The starting design is an 80-residue helical minibinder that sits against a largely helical surface of its target, an ArsR family transcriptional regulator from Alphaproteobacteria.

Target sequence: MDNLSDTFFALSDPTRRAILLRLSKGDATVGELASPFEMSAPAITKHLKILERSGLIRKEKDGQLRRCILQEKPLKGASEWLEHYSHFWEGSFAQLDDTLKVLVAEEDAE

Starting binder sequence: SRTEELERIVDETGLLPFEKKMMKLLIYGEAAGFSVRQLKDMLAKSNPIAADVFEILFIILRTMNLPKELKEVLEKVENQ

Predicted structure:
Amino acid sequence: MDNLSDTFFALSDPTRRAILLRLSKGDATVGELASPFEMSAPAITKHLKILERSGLIRKEKDGQLRRCILQEKPLKGASEWLEHYSHFWEGSFAQLDDTLKVLVAEEDAE
Amino acid sequence: SRTEELERIVDETGLLPFEKKMMKLLIYGEAAGFSVRQLKDMLAKSNPIAADVFEILFIILRTMNLPKELKEVLEKVENQ
Repeated sequence: MDNLSDTFFALSDPTRRAILLRLSKGDATVGELASPFEMSAPAITKHLKILERSGLIRKEKDGQLRRCILQEKPLKGASEWLEHYSHFWEGSFAQLDDTLKVLVAEEDAE
Repeated sequence: SRTEELERIVDETGLLPFEKKMMKLLIYGEAAGFSVRQLKDMLAKSNPIAADVFEILFIILRTMNLPKELKEVLEKVENQ
């Protein structure tokens, strides 16, 4: 299974996306990740194994603890792939952008 | 204006074209008072695929070494 396929499989789950977002702010132990999601350590560990298999995280020993560290390289590959296919969904982004610009203009200008 | 100034900062980055479009969407979303969750929900109403892409791109942008002004926008939409 190639790196890109593993990356998108890992990203397919909302919980795993939330874990990655947390790790984008800094490293965390399993316990530190489990607490905000109200998940048991075994439940969060299942997600972390999928993230580790995809290369999106790595684990390092820090004394008795293991720290999960975000790895950005597979995310760059995913972004490049999404760019190649942007015409399939960019219209929805453009429509929202137009709506937001109107709302901001109404608030800021007369 | 602040939004136009931020757009110029985006244009000066090495972001891919759609990453720039995403960042600009977030700039205007923040200015209009929307959270990242609200923006995702708005996209989902018209195109569920766009909403999932939006979330993935947001994570990607959060991992990047962006100018401080853009990092602040990401933090604000995430927290409001």

The binder's second and third helices cover a hydrophobic stretch of the target formed by Trp89, Phe93, Leu96 and Leu100. Its fourth helix reaches from that patch to target Leu11, Leu21 and Leu75. Salt bridges join binder Lys21, Glu55 and Glu78 to target Glu90, Arg17 and Lys25, respectively. All structures here, and all gains, losses and neutral effects, are computed rather than measured. Each variant is made by mutating the parent, the best binder so far.

Problem: What does tryptophan in place of Phe54, in the fourth helix, do to binding?

Solution: The mutation is predicted to be harmless but no improvement, so the parent stays. Either ring rests against target Phe93, and the larger one finds no additional partner.

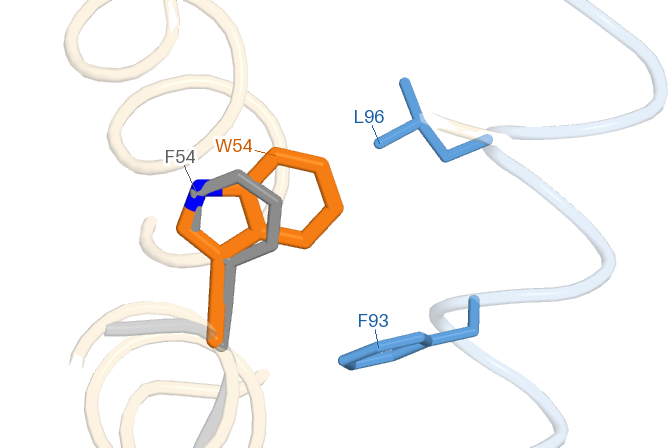
Tryptophan in place of Phe54 near target Phe93 and Leu96, with the old side chain gray, the new one orange and target residues blue. The close-ups each come from a single predicted structure, whose polar contacts are dashed; the text counts only contacts that most of the models share.

Problem: How does glutamate in place of Phe18, early in the second helix, fare?

Solution: Predicted binding is about the same, and the parent is kept. Glutamate retains the backbone hydrogen bond to target Glu83 and still touches Ser86 and Trp89. It gives up packing against target Glu90 and Phe93 and brings negative charge near Glu83 and Glu90. That this costs so little suggests the aromatic ring is dispensable.

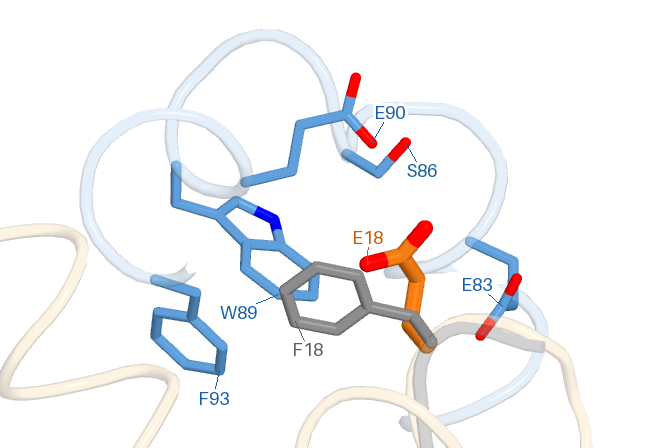
Glutamate in place of Phe18, with target Glu83, Ser86, Trp89, Glu90 and Phe93.

Problem: What about isoleucine in place of Phe18?

Solution: Predicted affinity hardly moves, and the variant is set aside. Isoleucine trades target Ser86, Glu90 and Phe93 for packing against Ser79, Leu82 and Glu83. The backbone bond to target Glu83 and the contact with Trp89 persist again, and may be what matters at this position.

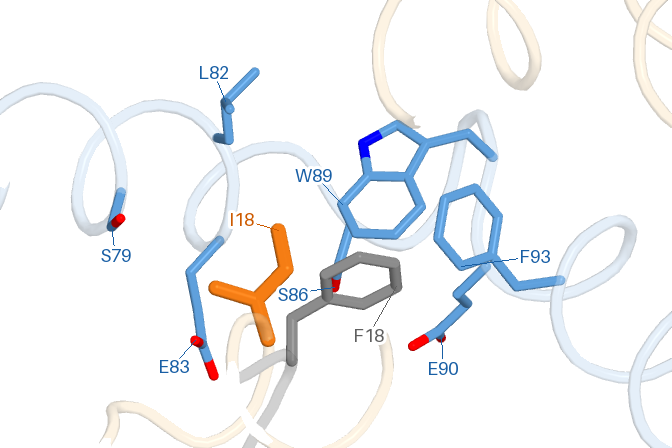
Isoleucine in place of Phe18, with target residues including Ser79, Leu82, Glu83 and Trp89.

Problem: Does phenylalanine in place of Ile59, in the fourth helix, make a difference?

Solution: It is predicted to bind about as well as the parent, which is retained. The ring stays against target Arg17 and also reaches Leu11. Elsewhere, the backbone of binder Gly14 gains a hydrogen bond to target Lys76, while binder Lys21 loses its salt bridge, so the changes may cancel.

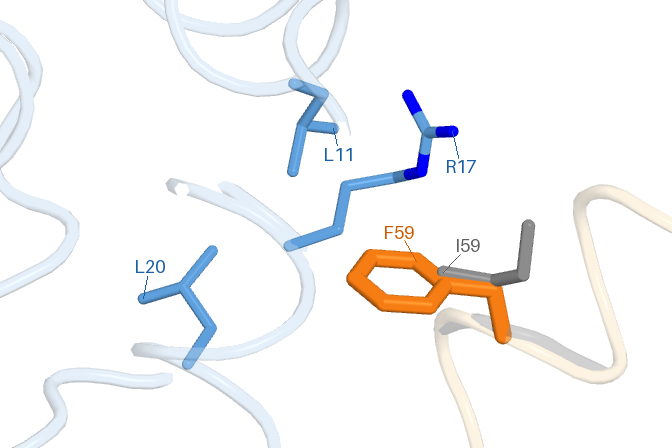
Phenylalanine in place of Ile59 near target Leu11, Arg17 and Leu20, with the old binder overlaid on the new pose.

Problem: What follows from asparagine in place of Arg62, late in the fourth helix?

Solution: Predicted binding is stronger, and this variant becomes the parent. Arginine lies against target Leu21 and Lys25, putting two positive charges close together. The shorter, neutral asparagine keeps only the Leu21 contact, so relief of that repulsion is a likely reason.

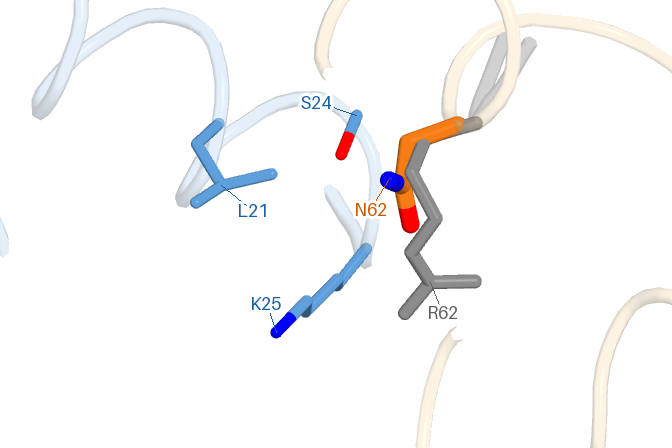
Asparagine in place of Arg62, with target Leu21, Ser24 and Lys25.

Problem: How does the binder respond to threonine in place of Phe18 together with arginine in place of Lys40, in the third helix?

Solution: The pair is predicted to be helpful, and both mutations are carried forward. Threonine gives up the ring's contacts with target Ser86, Glu90 and Phe93 but keeps Trp89. It also adds a hydrogen bond to target Glu83 alongside the backbone one, as suits a hydroxyl beside a carboxylate. Binder position 40 remains a positive charge near target Arg17. The new bond is a plausible explanation, but neither mutation is tested alone.

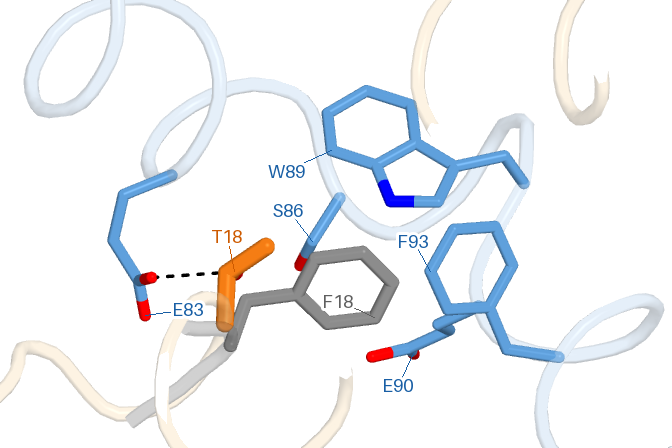
Threonine in place of Phe18, with target Glu83, Ser86, Trp89, Glu90 and Phe93.

Problem: What is the effect of isoleucine in place of Leu25, midway along the second helix?

Solution: The predicted effect is neutral, so leucine stays. Both isomers touch target Phe93, Leu96 and Asp97. Isoleucine misses target Leu100, and the salt bridge from binder Lys21 drops out, at no evident cost.

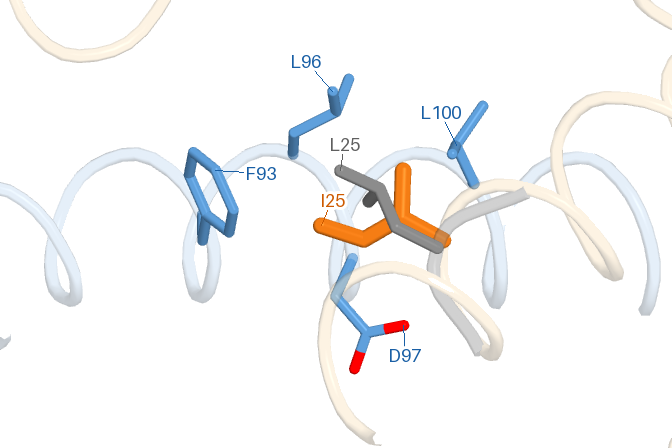
Isoleucine in place of Leu25, with target Phe93, Leu96, Asp97 and Leu100.

Problem: How does valine in place of Ile60, in the fourth helix, compare with the parent?

Solution: This variant is predicted to bind better and takes over as parent. Valine, one carbon smaller, meets the same target residues, Leu75 and Ser79, and neighboring binder Ile59 now touches target Leu75 too. Less bulk may let the helix settle more comfortably, though the contacts at position 60 do not themselves explain the gain.

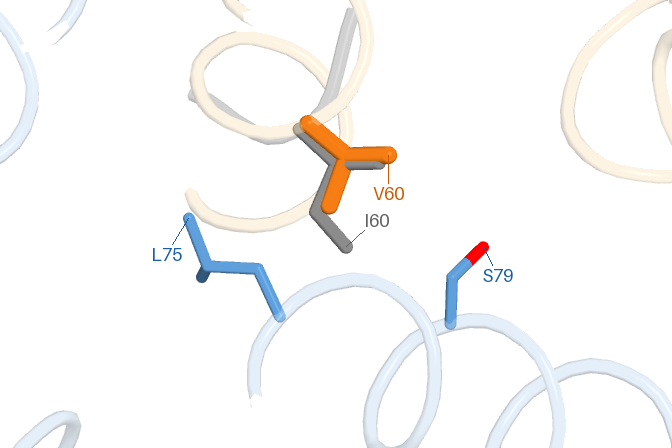
Valine in place of Ile60, with target Leu75 and Ser79.

Problem: What happens with valine in place of Met22, in the second helix?

Solution: Predicted affinity is higher, and the mutation joins the parent. Both side chains lean on target Phe93. A compact valine may make that contact with less loss of freedom than a flexible methionine. Contacts elsewhere shift both ways, with binder Leu57 gaining target Ser79 and losing Phe93, so the cause is uncertain.

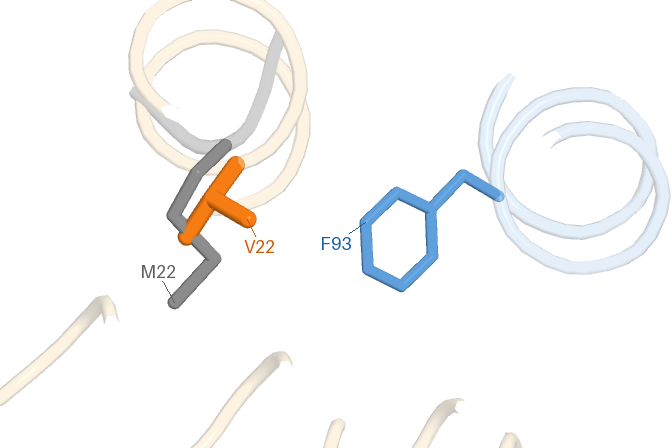
Valine in place of Met22, with target Phe93.

Problem: What comes of aspartate in place of Glu19 combined with histidine in place of Lys21, both in the second helix?

Solution: Together they are predicted to be harmful, and neither is kept. In the parent, binder Glu19 forms a salt bridge with target Lys76, and binder Lys21 with target Glu90. Both bridges disappear: the shorter aspartate holds only the hydrogen bond to target Ser79, and histidine lies against target Phe93 instead. The lost charge pairing probably matters, but the effect cannot be divided between the mutations.

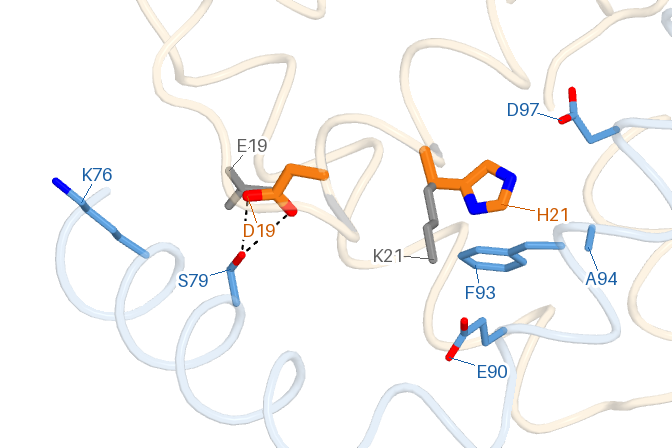
Aspartate in place of Glu19 and histidine in place of Lys21, with target residues including Lys76, Ser79, Glu90 and Phe93.

Problem: In the current parent, what does isoleucine in place of Val60 do?

Solution: Predicted binding is weaker, so valine remains. The restored isoleucine touches target Leu75 and Ser79 just as valine does. The contacts again offer no clear reason, but the comparison favors the smaller residue in both directions.

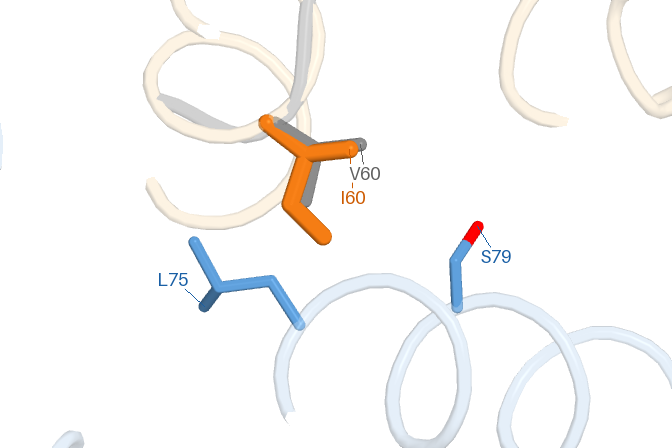
Isoleucine in place of Val60, with target Leu75 and Ser79.

Problem: How does tryptophan in place of Gly29, in the second helix, affect binding?

Solution: The variant is predicted to bind far worse and is dropped. Glycine only grazes target Leu100. Tryptophan packs against it, but binder Phe34 loses target Leu100 and Leu103, and binder Leu39 also loses Leu100. The bulky ring appears to crowd out side chains that already cover this patch.

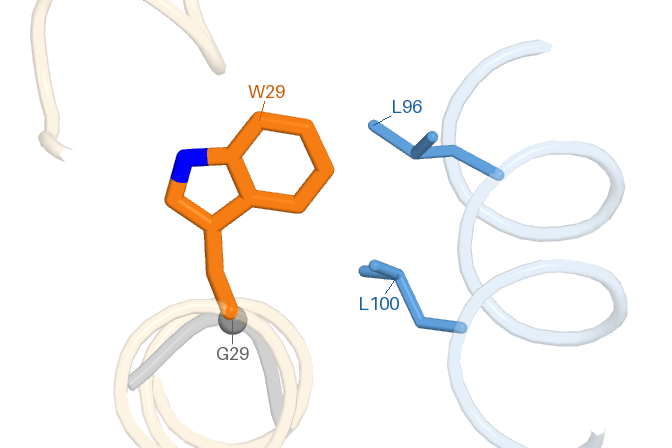
Tryptophan in place of Gly29, with target Leu96 and Leu100.

Problem: One position earlier, what does phenylalanine in place of Tyr28 change?

Solution: Predicted affinity is essentially unchanged, and tyrosine is retained. Both rings lie along target Leu100, Lys101 and Val104, which suggests that the hydroxyl contributes little.

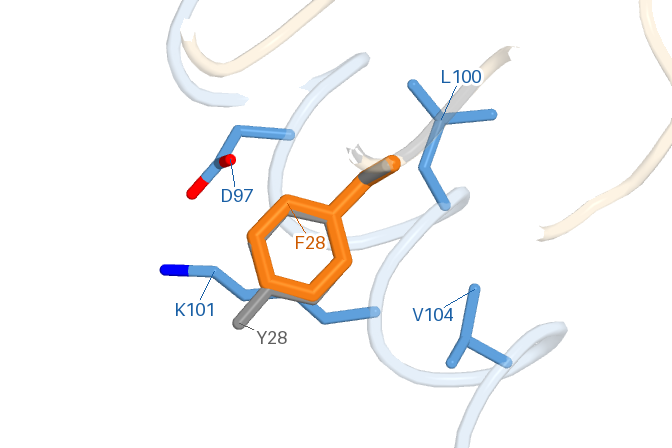
Phenylalanine in place of Tyr28, with target Asp97, Leu100, Lys101 and Val104.

Problem: What results from glycine in place of Val53, in the fourth helix?

Solution: The mutation is predicted to be harmful, and the parent stands. Valine nestles against target Leu82 and Trp89, whereas glycine scarcely reaches Leu82. Binder Thr18 also loses touch with target Trp89. A gap in the hydrophobic packing is the likely cost, and glycine may loosen the helix as well.

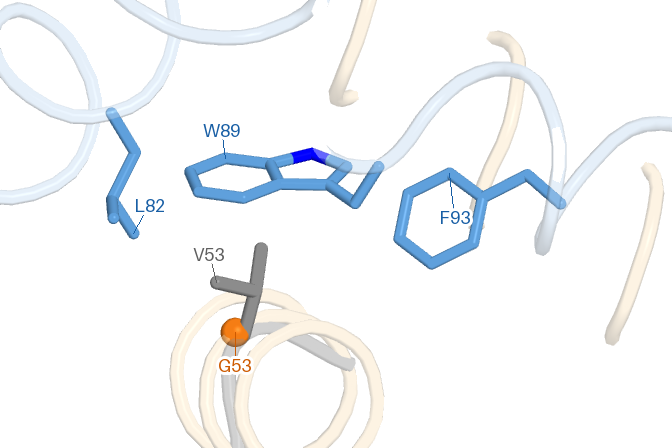
Glycine in place of Val53, with target Leu82, Trp89 and Phe93.

Problem: How does histidine in place of Glu19 fare?

Solution: Predicted affinity is lower, so glutamate stays. Histidine preserves the hydrogen bond to target Ser79 but has no negative charge to pair with Lys76. Binder Leu16 and Val60 also lose contact with target Glu83 and Ser79, respectively. Both variants that replace Glu19 lose its salt bridge, which supports a role for that pairing.

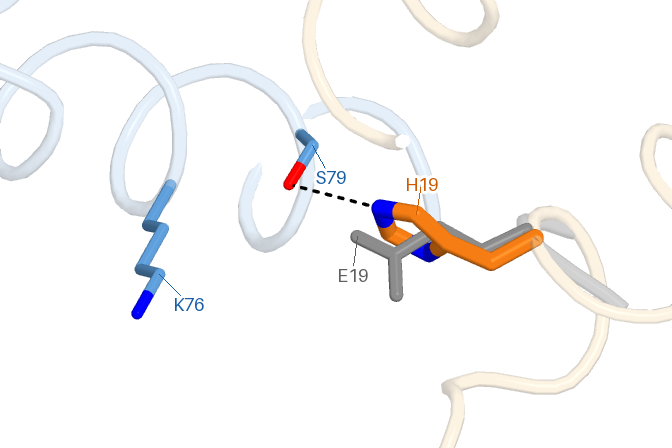
Histidine in place of Glu19, with target Lys76 and Ser79.

Problem: What does arginine in place of Asn62 do in this parent?

Solution: It is predicted to bind worse, and asparagine is kept. Arginine again brings positive charge close to target Lys25, and this time the contact with target Leu21 is lost too. Repulsion would account for both comparisons at this position.

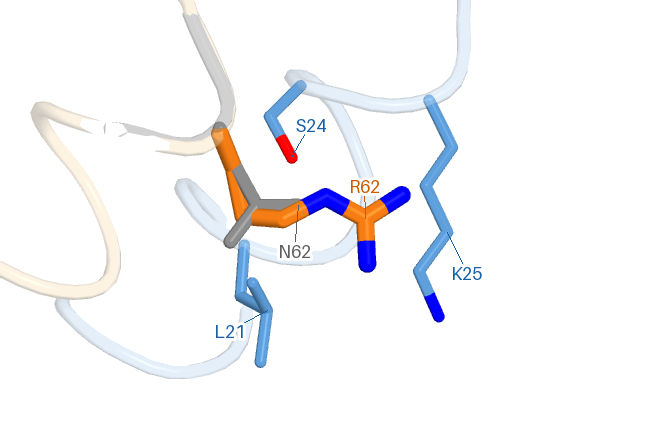
Arginine in place of Asn62, with target Leu21, Ser24 and Lys25.

The best design overall has threonine in place of Phe18, valine in place of Met22, arginine in place of Lys40, valine in place of Ile60 and asparagine in place of Arg62. Its predicted binding is far stronger than that of the starting design, and its interface is modelled with confidence.

Final binder sequence: SRTEELERIVDETGLLPTEKKVMKLLIYGEAAGFSVRQLRDMLAKSNPIAADVFEILFIVLNTMNLPKELKEVLEKVENQ

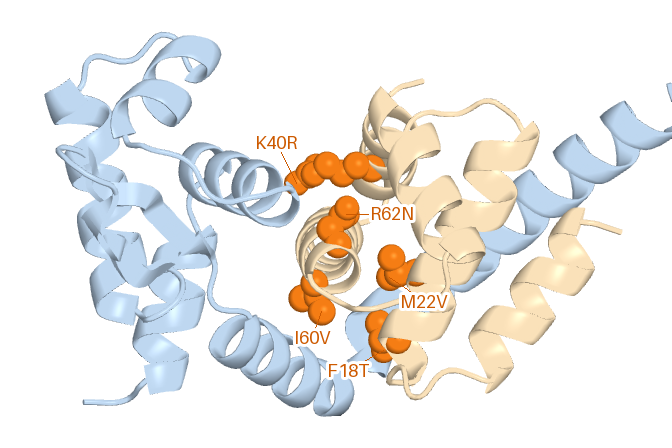
The whole final complex, with the target pale blue, the binder pale orange and side chains that differ from the start as orange spheres.

The predictions favor a binder that covers this target's hydrophobic surface with closely fitted side chains. Binder Val22, Leu25, Leu43, Ala50 and Phe54 gather around target Phe93, and binder Val53 fills the space beside target Leu82 and Trp89. Binder Tyr28, Phe34 and Leu39 cover target Leu100. Either aromatic residue tried serves at binder positions 28 and 54, while valine is preferred to methionine at 22 and to isoleucine at 60.

Around this core, the predictions favor complementary polar groups: glutamate at binder position 19 for target Lys76 and Ser79, and neutral asparagine at 62 beside target Leu21 and Lys25. Threonine at binder position 18 suits target Glu83, though its predicted benefit is seen only together with binder Arg40. Binder Lys21 pairs with target Glu90, but some variants lose that bridge without a predicted penalty.

On the binder, the predictions argue against a positive charge at 62, loss of the salt bridge from 19 and removal of the side chain at 53. They argue most strongly against a bulky residue at 29, where the new contact comes at the expense of existing packing.